# Substitutions in a minibinder against a DUF1311 protein

The target is a bacterial DUF1311 domain-containing protein.

Target sequence: MAIFSCLSLFGQSVSKHPIDVELDRCLQDSSGQSTAGMRECTYAAMDAWDDAMNKTYVELMMALSPASQDSLRQAQRAWLVFRDSQFALNDQVYMNDLNGTMYHVMASYANMDVVKRRAEELRNMMEIVKLK

Starting binder sequence: MAEDKIPLSELRRGSSNPQELFEELLEIAREEYGMTPEEFFEFLKNIFELDEEDEEAFRRAVEEVRRRNR

Predicted structure:
């Protein structure tokens, strides 16, 4: 279940990616122990994943044929629409339908994860393209 | 017809300056594809809409990369 999976991620150090390592460090620091601090740590991680996604998007564009570039542009535009809609859903569920300040932290984490997953998808494709 | 370039500002969430991103990409473009900063800038403009803040960040990134590679 997606909600169950999102709930199990807080307070857990599960990843080797440098962005995940820094998120864990931030959350364990004293400034990251409050609800506001946890959201700040999560937003910083989301910004880092956004940078990683954009970097990989450009790397792919440099490596791909013109026809594939067009397909990637279309996919990324569709993903932006999805991102904004999923952010709205996450915010509505976690901040309005559920009650408690910890759910607000879960909203920020869920939103960060949307960006992280896209960055990972593009990176996976770039790694395959590099093997050519 | 105008093709839909993605505005870089739509991909970037925050108000953060993309200078560091451009620094990394400039090195990749040079090392993997032999692109000059000028060639890479034209490439970026073909795949993104860039605003003035983006273009200034790019110029600063070029200056920084050139300083590092002296």
């Amino acid at each position: 279940m997606a909600i169950f999976s999102c709930l199990s991620l807080f307070g857990q150090s599960v990843s080797k990616h440098p962005i995940d390592v820094e998120l864990d460090r931030c959350l364990q620091d004293s400034s990251g122990q409050s609800t506001a601090g946890m959201r700040e740590c999560t937003y910083a991680a989301m910004d880092a994943w956004d940078d990683a996604m954009n970097k990989t998007y450009v790397e792919l564009m440099m490596a791909l044929s013109p026809a594939s570039q067009d397909s990637l542009r279309q996919a990324q535009r569709a993903w932006l629409v999805f991102r904004d809609s999923q952010f709205a859903l996450n915010d509505q569920v976690y901040m309005n339908d559920l009650n408690g300040t910890m759910y607000h932290v879960m909203a920020s984490y869920a939103n960060m994860d949307v960006v992280k997953r896209r960055a990972e998808e593009l990176r996976n494709m770039m790694e395959i393209v590099k093997l050519k | 017809m105008a093709e839909d370039k993605i505005p870089l500002s739509e991909l970037r969430r925050g108000s953060s300056n993309p200078q560091e991103l451009f620094e990394e990409l400039l090195e990749i473009a040079r090392e993997e594809y032999g692109m000059t900063p000028e060639e890479f800038f034209e490439f970026l403009k073909n795949i993104f809409e860039l605003d003035e803040e983006d273009e200034e960040a790019f110029r600063r990134a070029v200056e920084e990369v050139r300083r590092r590679n002296r």

All structures and binding effects described here are predicted by computer, and none is measured in a laboratory.

## E52D

Does E52D gain or lose affinity relative to the template, meaning the best design so far, here the starting binder? Neither gain nor loss is predicted. In binder helix 3, neither acidic side chain keeps hold of the target. Elsewhere, binder S16 gains a hydrogen bond to target D51 while binder R13 nears the like-charged target R83, effects that may offset each other.

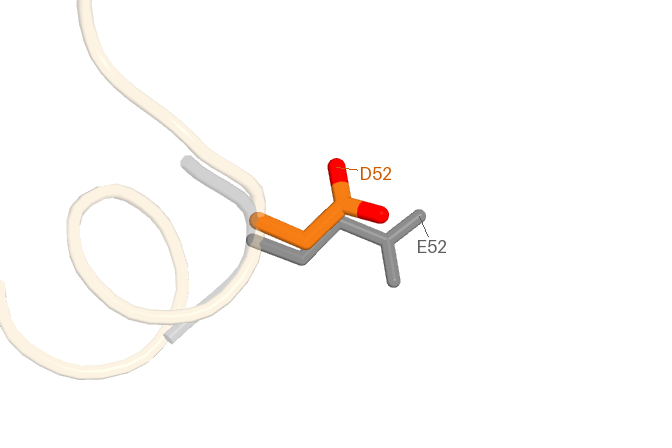
Close-up of E52D, old side chain gray and new orange, with no target residue (blue when shown) near enough to draw. Here and below, any dashes link polar atoms that lie close in one sampled model; only those that persist from model to model count as bonds in the text.

## I47V

Is I47V a help, a hindrance or neither for binding? Neither, by the prediction. In binder helix 2, isoleucine rests against target V58 and M61, whereas valine meets Y57 and M61. Either branched hydrophobic side chain seems to suit this patch, and the template stands.

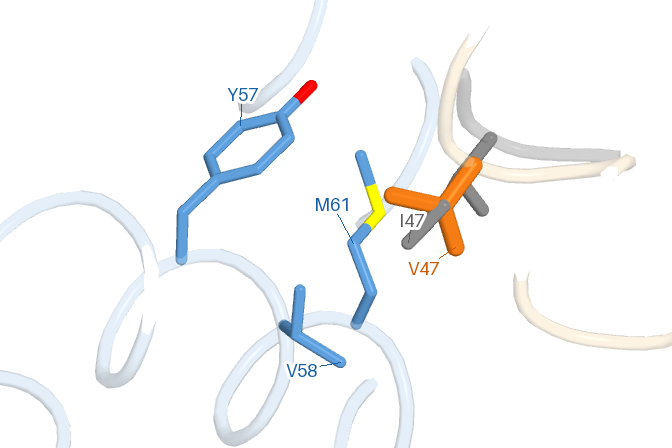
I47V with target Y57, V58 and M61.

## A29Q

What binding outcome is expected from A29Q? It is likely impaired, so alanine stays. Both residues only graze target M62 from binder helix 1, but with glutamine, binder F40 loses its packing against M62. The longer, polar side chain may disturb the hydrophobic group around that methionine.

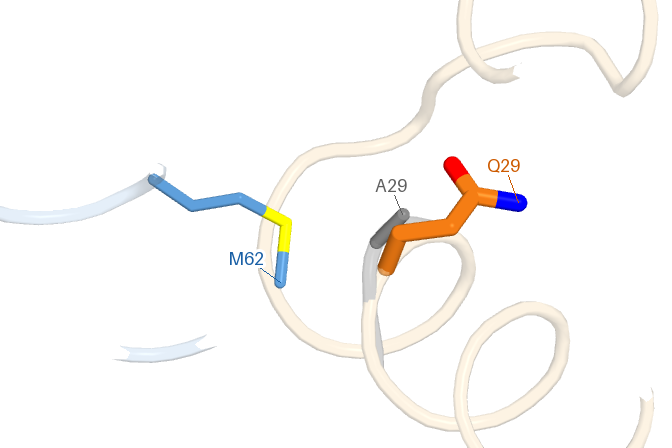
A29Q with target M62.

## D4R+I28V+R30K

How does D4R+I28V+R30K affect binding strength? Predicted strength decreases, and the candidate is dropped. Binder loop position 4 trades packing against target R77 for a backbone hydrogen bond to it. In helix 1, I28 lies against target E59, while the shorter valine only brushes K55, E59 and M62. Position 30 has no lasting contact either way. Placing arginine near a target arginine may be unfavorable, but no single substitution can be blamed.

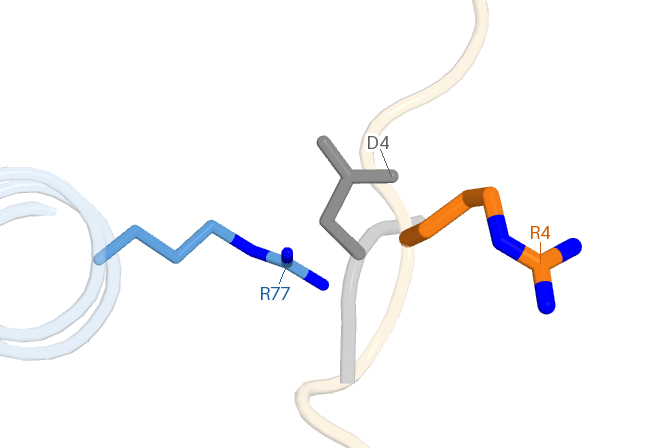
D4R with target R77.

## L11M

Is L11M an improvement over the template? Yes, it is a predicted improvement and becomes the new template. In the binder's N-terminal loop, leucine contacts target N54, Q76 and L80. Methionine keeps these and reaches M53 and Y57, suggesting that a flexible, unbranched chain fits this site better. Nearby, binder I6 settles against target L80, and binder D4 gains a backbone hydrogen bond to target R73.

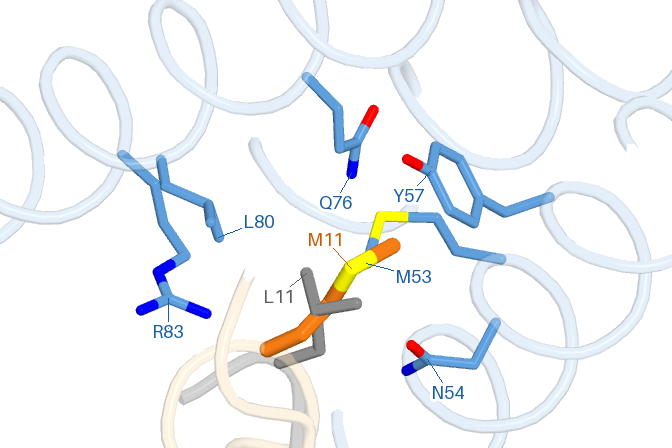
L11M with target M53, N54, Y57, Q76, L80 and R83.

## K5S

Does K5S make the binder bind better? No, modelled binding stays about the same, and lysine remains. Both residues in this binder loop position form a backbone hydrogen bond to target R77, which probably explains why the side chain matters little. An added backbone hydrogen bond between binder M11 and target N54 brings no evident benefit.

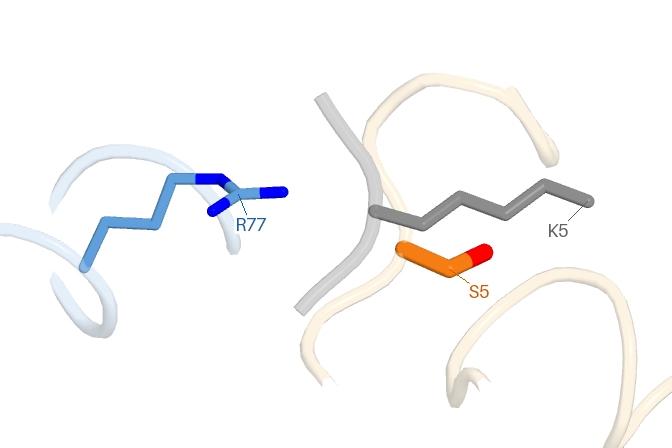
K5S with target R77.

## D4T

Does the D4T candidate lose or gain affinity? It is expected to do neither, so the template is unchanged. In the binder loop, aspartate has backbone hydrogen bonds to target R73 and R77, and threonine retains only the latter. The link to R73 appears dispensable, as does the negative charge.

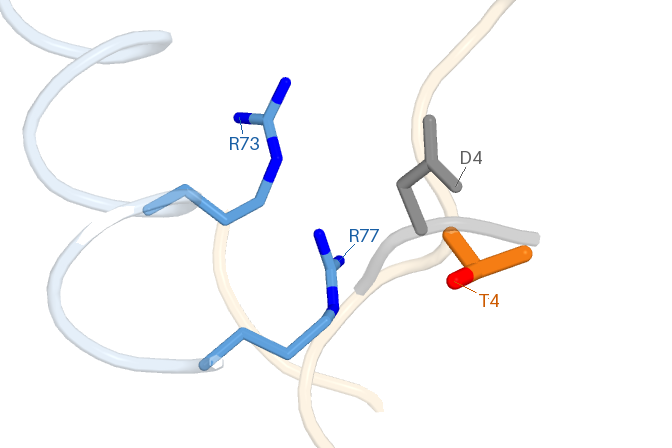
D4T with target R73 and R77.

## Y33Q

What is the verdict on Y33Q: help, hindrance or neither? It is a predicted hindrance and is not kept. In binder helix 1, tyrosine and glutamine both lie against target M62, so the contact partner does not change. A broad aromatic ring plausibly covers methionine's nonpolar side chain better than a polar amide does.

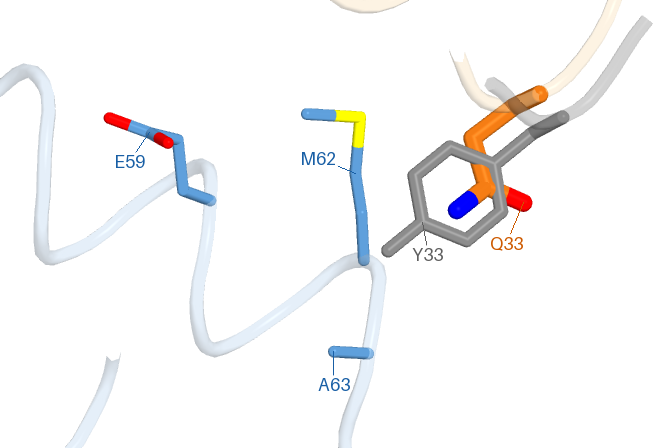
Y33Q with target E59, M62 and A63.

## L8S

How is L8S expected to compare with the template? Binding is likely impaired, and leucine stays. Binder L8 makes only glancing contact with target N54, and serine has no stable contact, although binder M11 gains a backbone hydrogen bond to N54. These small shifts hardly explain the result. Leucine may help hold the binder's own loop in shape.

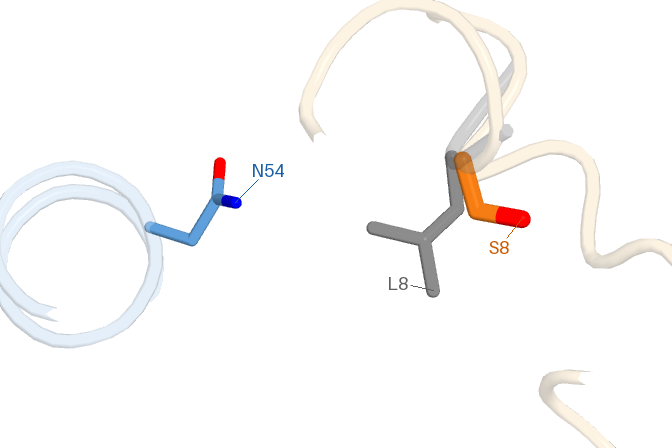
L8S with target N54.

## R13K+F43M+I47H

What impact does R13K+F43M+I47H have on binding strength? Computed strength falls sharply, and the template stands. Binder loop residue R13 has a salt bridge to target D84, a backbone hydrogen bond to D50 and packing against R83 and F87. Lysine keeps only the R83 contact, with its unfavorable pairing of positive charges.

In binder helix 2, F43M gives up target M61 but holds M62, and I47H exchanges target V58 for Q69 while staying on M61. Binder I6 also leaves target L80, and binder Y33 picks up target A63. Weakening the loop and the hydrophobic patch together could explain the large loss, but their shares cannot be separated.

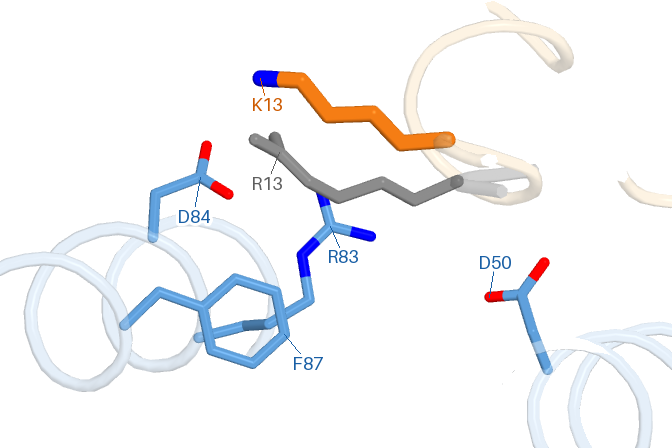
R13K with target D50, R83, D84 and F87.

## R13T+Y33Q+L44M

Does R13T+Y33Q+L44M improve on the template? No, it is predicted to be on par and is not adopted. In the binder loop, T13 loses the salt bridge to target D84 but removes the repulsion with R83. It hydrogen bonds to target D50 and R83 and nestles against them, M46, F87 and V115.

In the binder helices, Q33 only skims target M62, and M44 meets target V58 as leucine does. Binder D4, E24 and F40 lose their links to target R73, K55 and M62, respectively. Since Y33Q alone is unfavorable, the other substitutions seem to compensate, perhaps through threonine's hydrogen bonds, though R13T is not tested alone.

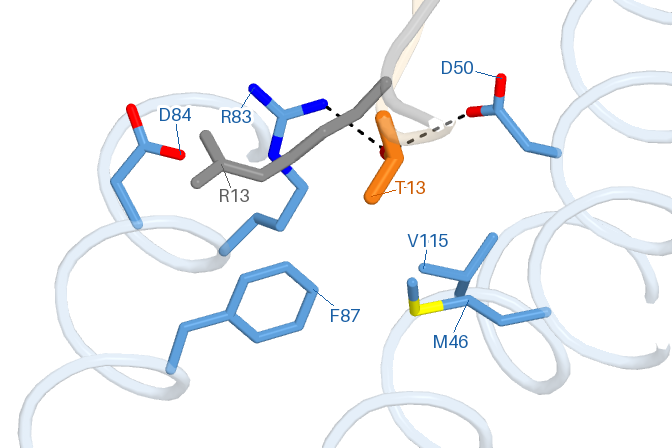
R13T with target M46, D50, R83, D84, F87 and V115.

## I28P

Is affinity gained or lost with I28P? Neither, in the prediction, so isoleucine remains. Proline in binder helix 1 gives up the contact with target E59, which binder L25 takes over. Binder I6 meanwhile moves from target L80 to Y57. Proline usually strains a helix, so this tolerance is surprising, and it suggests that I28's own contact is not essential.

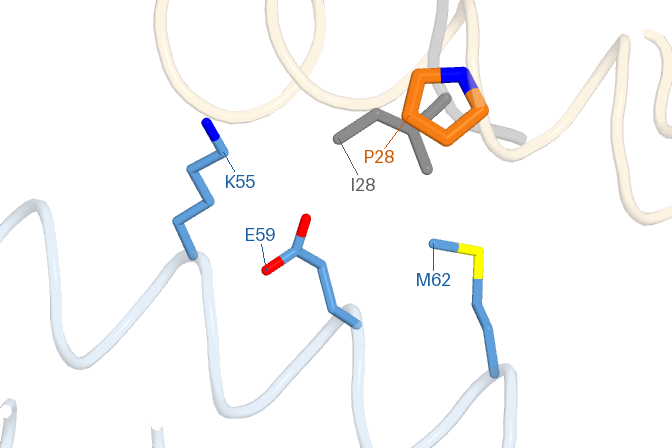
I28P with target K55, E59 and M62.

## L21A

Does L21A help binding, hinder it or do neither? It hinders modelled binding and is discarded. From binder helix 1, leucine presses against target N54 and K55, while alanine holds neither. Even polar residues offer packing surface, such as lysine's hydrocarbon stem, and a methyl group is probably too short to reach it.

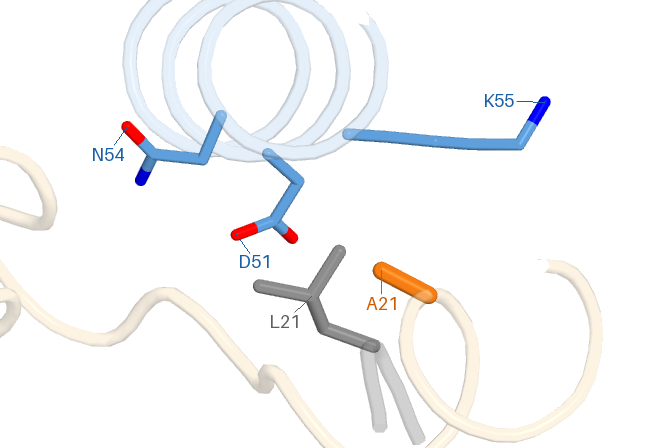
L21A with target D51, N54 and K55.

## N17G

What is the expected outcome of N17G? Binding is likely improved, and this candidate becomes the template. Binder loop position 17 has no persistent target contact before or after, but binder R12 now leans on target N54. Glycine allows backbone angles that are difficult for other residues, so it may help indirectly by letting the loop settle onto the target.

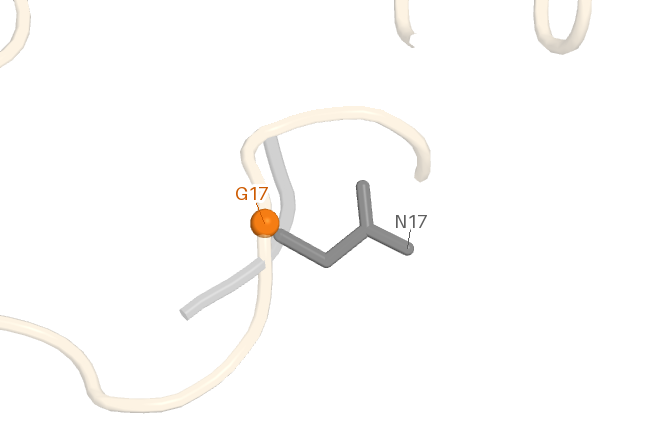
N17G, with no target residue near enough to draw.

## G14S

What does G14S do to binding strength? Predicted strength increases, and serine joins the template. Glycine in this binder loop position only brushes target D47 and D50. Serine sits firmly against D47 and forms a backbone hydrogen bond to D50. A small polar residue seems well matched to this acidic surface, and the gain comes even though binder M11 loses contact with target M53.

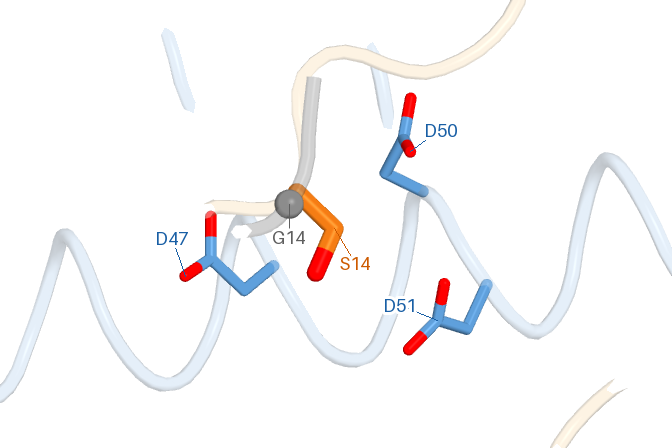
G14S with target D47, D50 and D51.

## P7K+F48L+V62A

Is P7K+F48L+V62A better than the template at binding? Yes, an improvement is predicted, and all three substitutions carry forward. Binder positions 7, in the N-terminal loop, and 62, in helix 3, have no sustained target contact before or after. Just past helix 2, binder F48 rests on target Y57 and V58, which leucine scarcely reaches. Binder S14, however, gains a hydrogen bond to target D51. Better seating of the loop may outweigh the lost packing, but the contacts do not reveal which substitution is responsible.

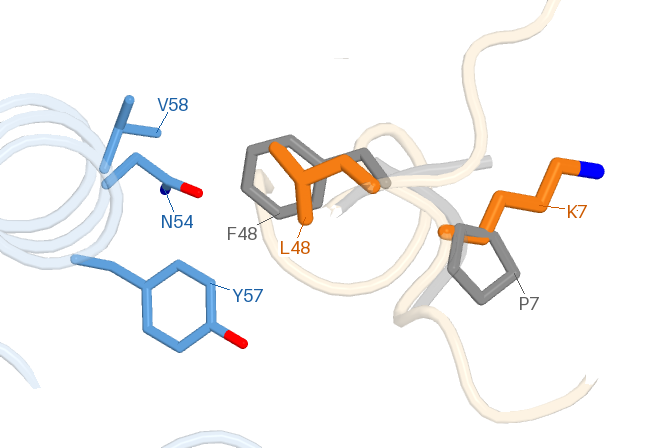
F48L and P7K with target N54, Y57 and V58.

## M11F+I28T+F40Y

Does M11F+I28T+F40Y make binding better? No, computed binding is far worse, and the candidate is rejected. In the binder loop, F11 keeps target N54, Q76 and L80 and adds D50 and M53, but loses Y57 and the backbone hydrogen bond to R83. In helix 1, T28 loosens the packing on target E59 and just grazes K55. In helix 2, Y40 holds target M62 but loses V58.

Binder D4 and I6 also lose links to target R77 and R73, respectively, though the charge repulsion between binder R13 and target R83 eases. A rigid ring may displace the loop, and an added hydroxyl may suit the hydrophobic patch poorly, but neither effect is isolated.

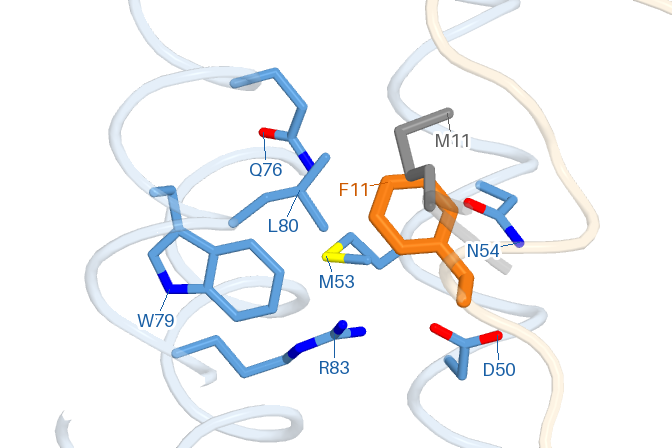
M11F with target D50, M53, N54, Q76, W79, L80 and R83.

## K5I

Does K5I gain or lose affinity against the template? No change is expected, and lysine stays. Isoleucine in the binder loop lacks the backbone hydrogen bond to target R77 and only lightly touches R73 and R77. Binder D4 gains a backbone hydrogen bond to target R73, which may make up the difference.

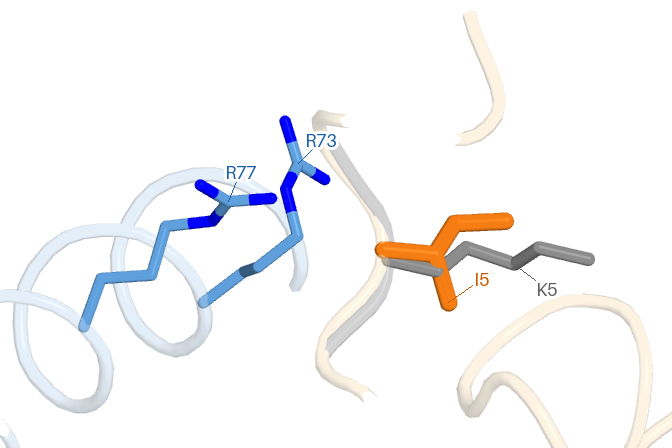
K5I with target R73 and R77.

## P7K+L11M+G14S+N17G+F48L+V62A

The best design overall combines these substitutions. It is predicted to bind far better than the starting binder, and its interface is modelled with confidence.

Final binder sequence: MAEDKIKLSEMRRSSSGPQELFEELLEIAREEYGMTPEEFFEFLKNILELDEEDEEAFRRAAEEVRRRNR

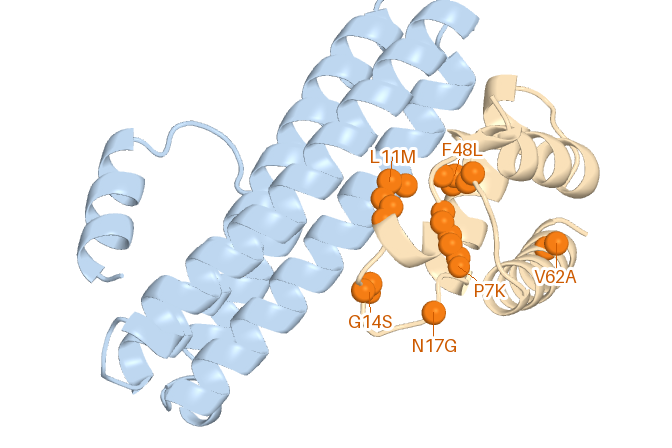
The whole final complex, target pale blue and binder pale orange, with side chains that differ from the start as orange spheres.

The predictions favor a binder whose N-terminal loop lies closely along the target's helices. Binder positions 4 and 5 supply backbone hydrogen bonds to target R77 and tolerate several side chains, while I6 provides hydrophobic packing. At binder position 11, flexible methionine is preferred to leucine against target N54, Y57, Q76 and L80. Binder R13 pairs with target D84, with threonine a possible alternative. Small, polar serine at position 14 suits target D47, D50 and D51, and glycine at 17 appears to help the loop without touching the target.

From the binder's helices, the predictions favor substantial nonpolar side chains: leucine at 21 against target N54 and K55, and an aromatic ring at 33 against target M62. Binder L25, F40, F43, L44 and I47 cover the patch formed by target V58, M61 and M62, with valine also acceptable at 47.

They disfavor shrinking binder L21 to alanine, replacing L8 with serine, and introducing glutamine alone at 29 or 33. The largest predicted losses come from combinations that disturb the loop at position 11 or 13 while also putting a more polar side chain against the hydrophobic patch.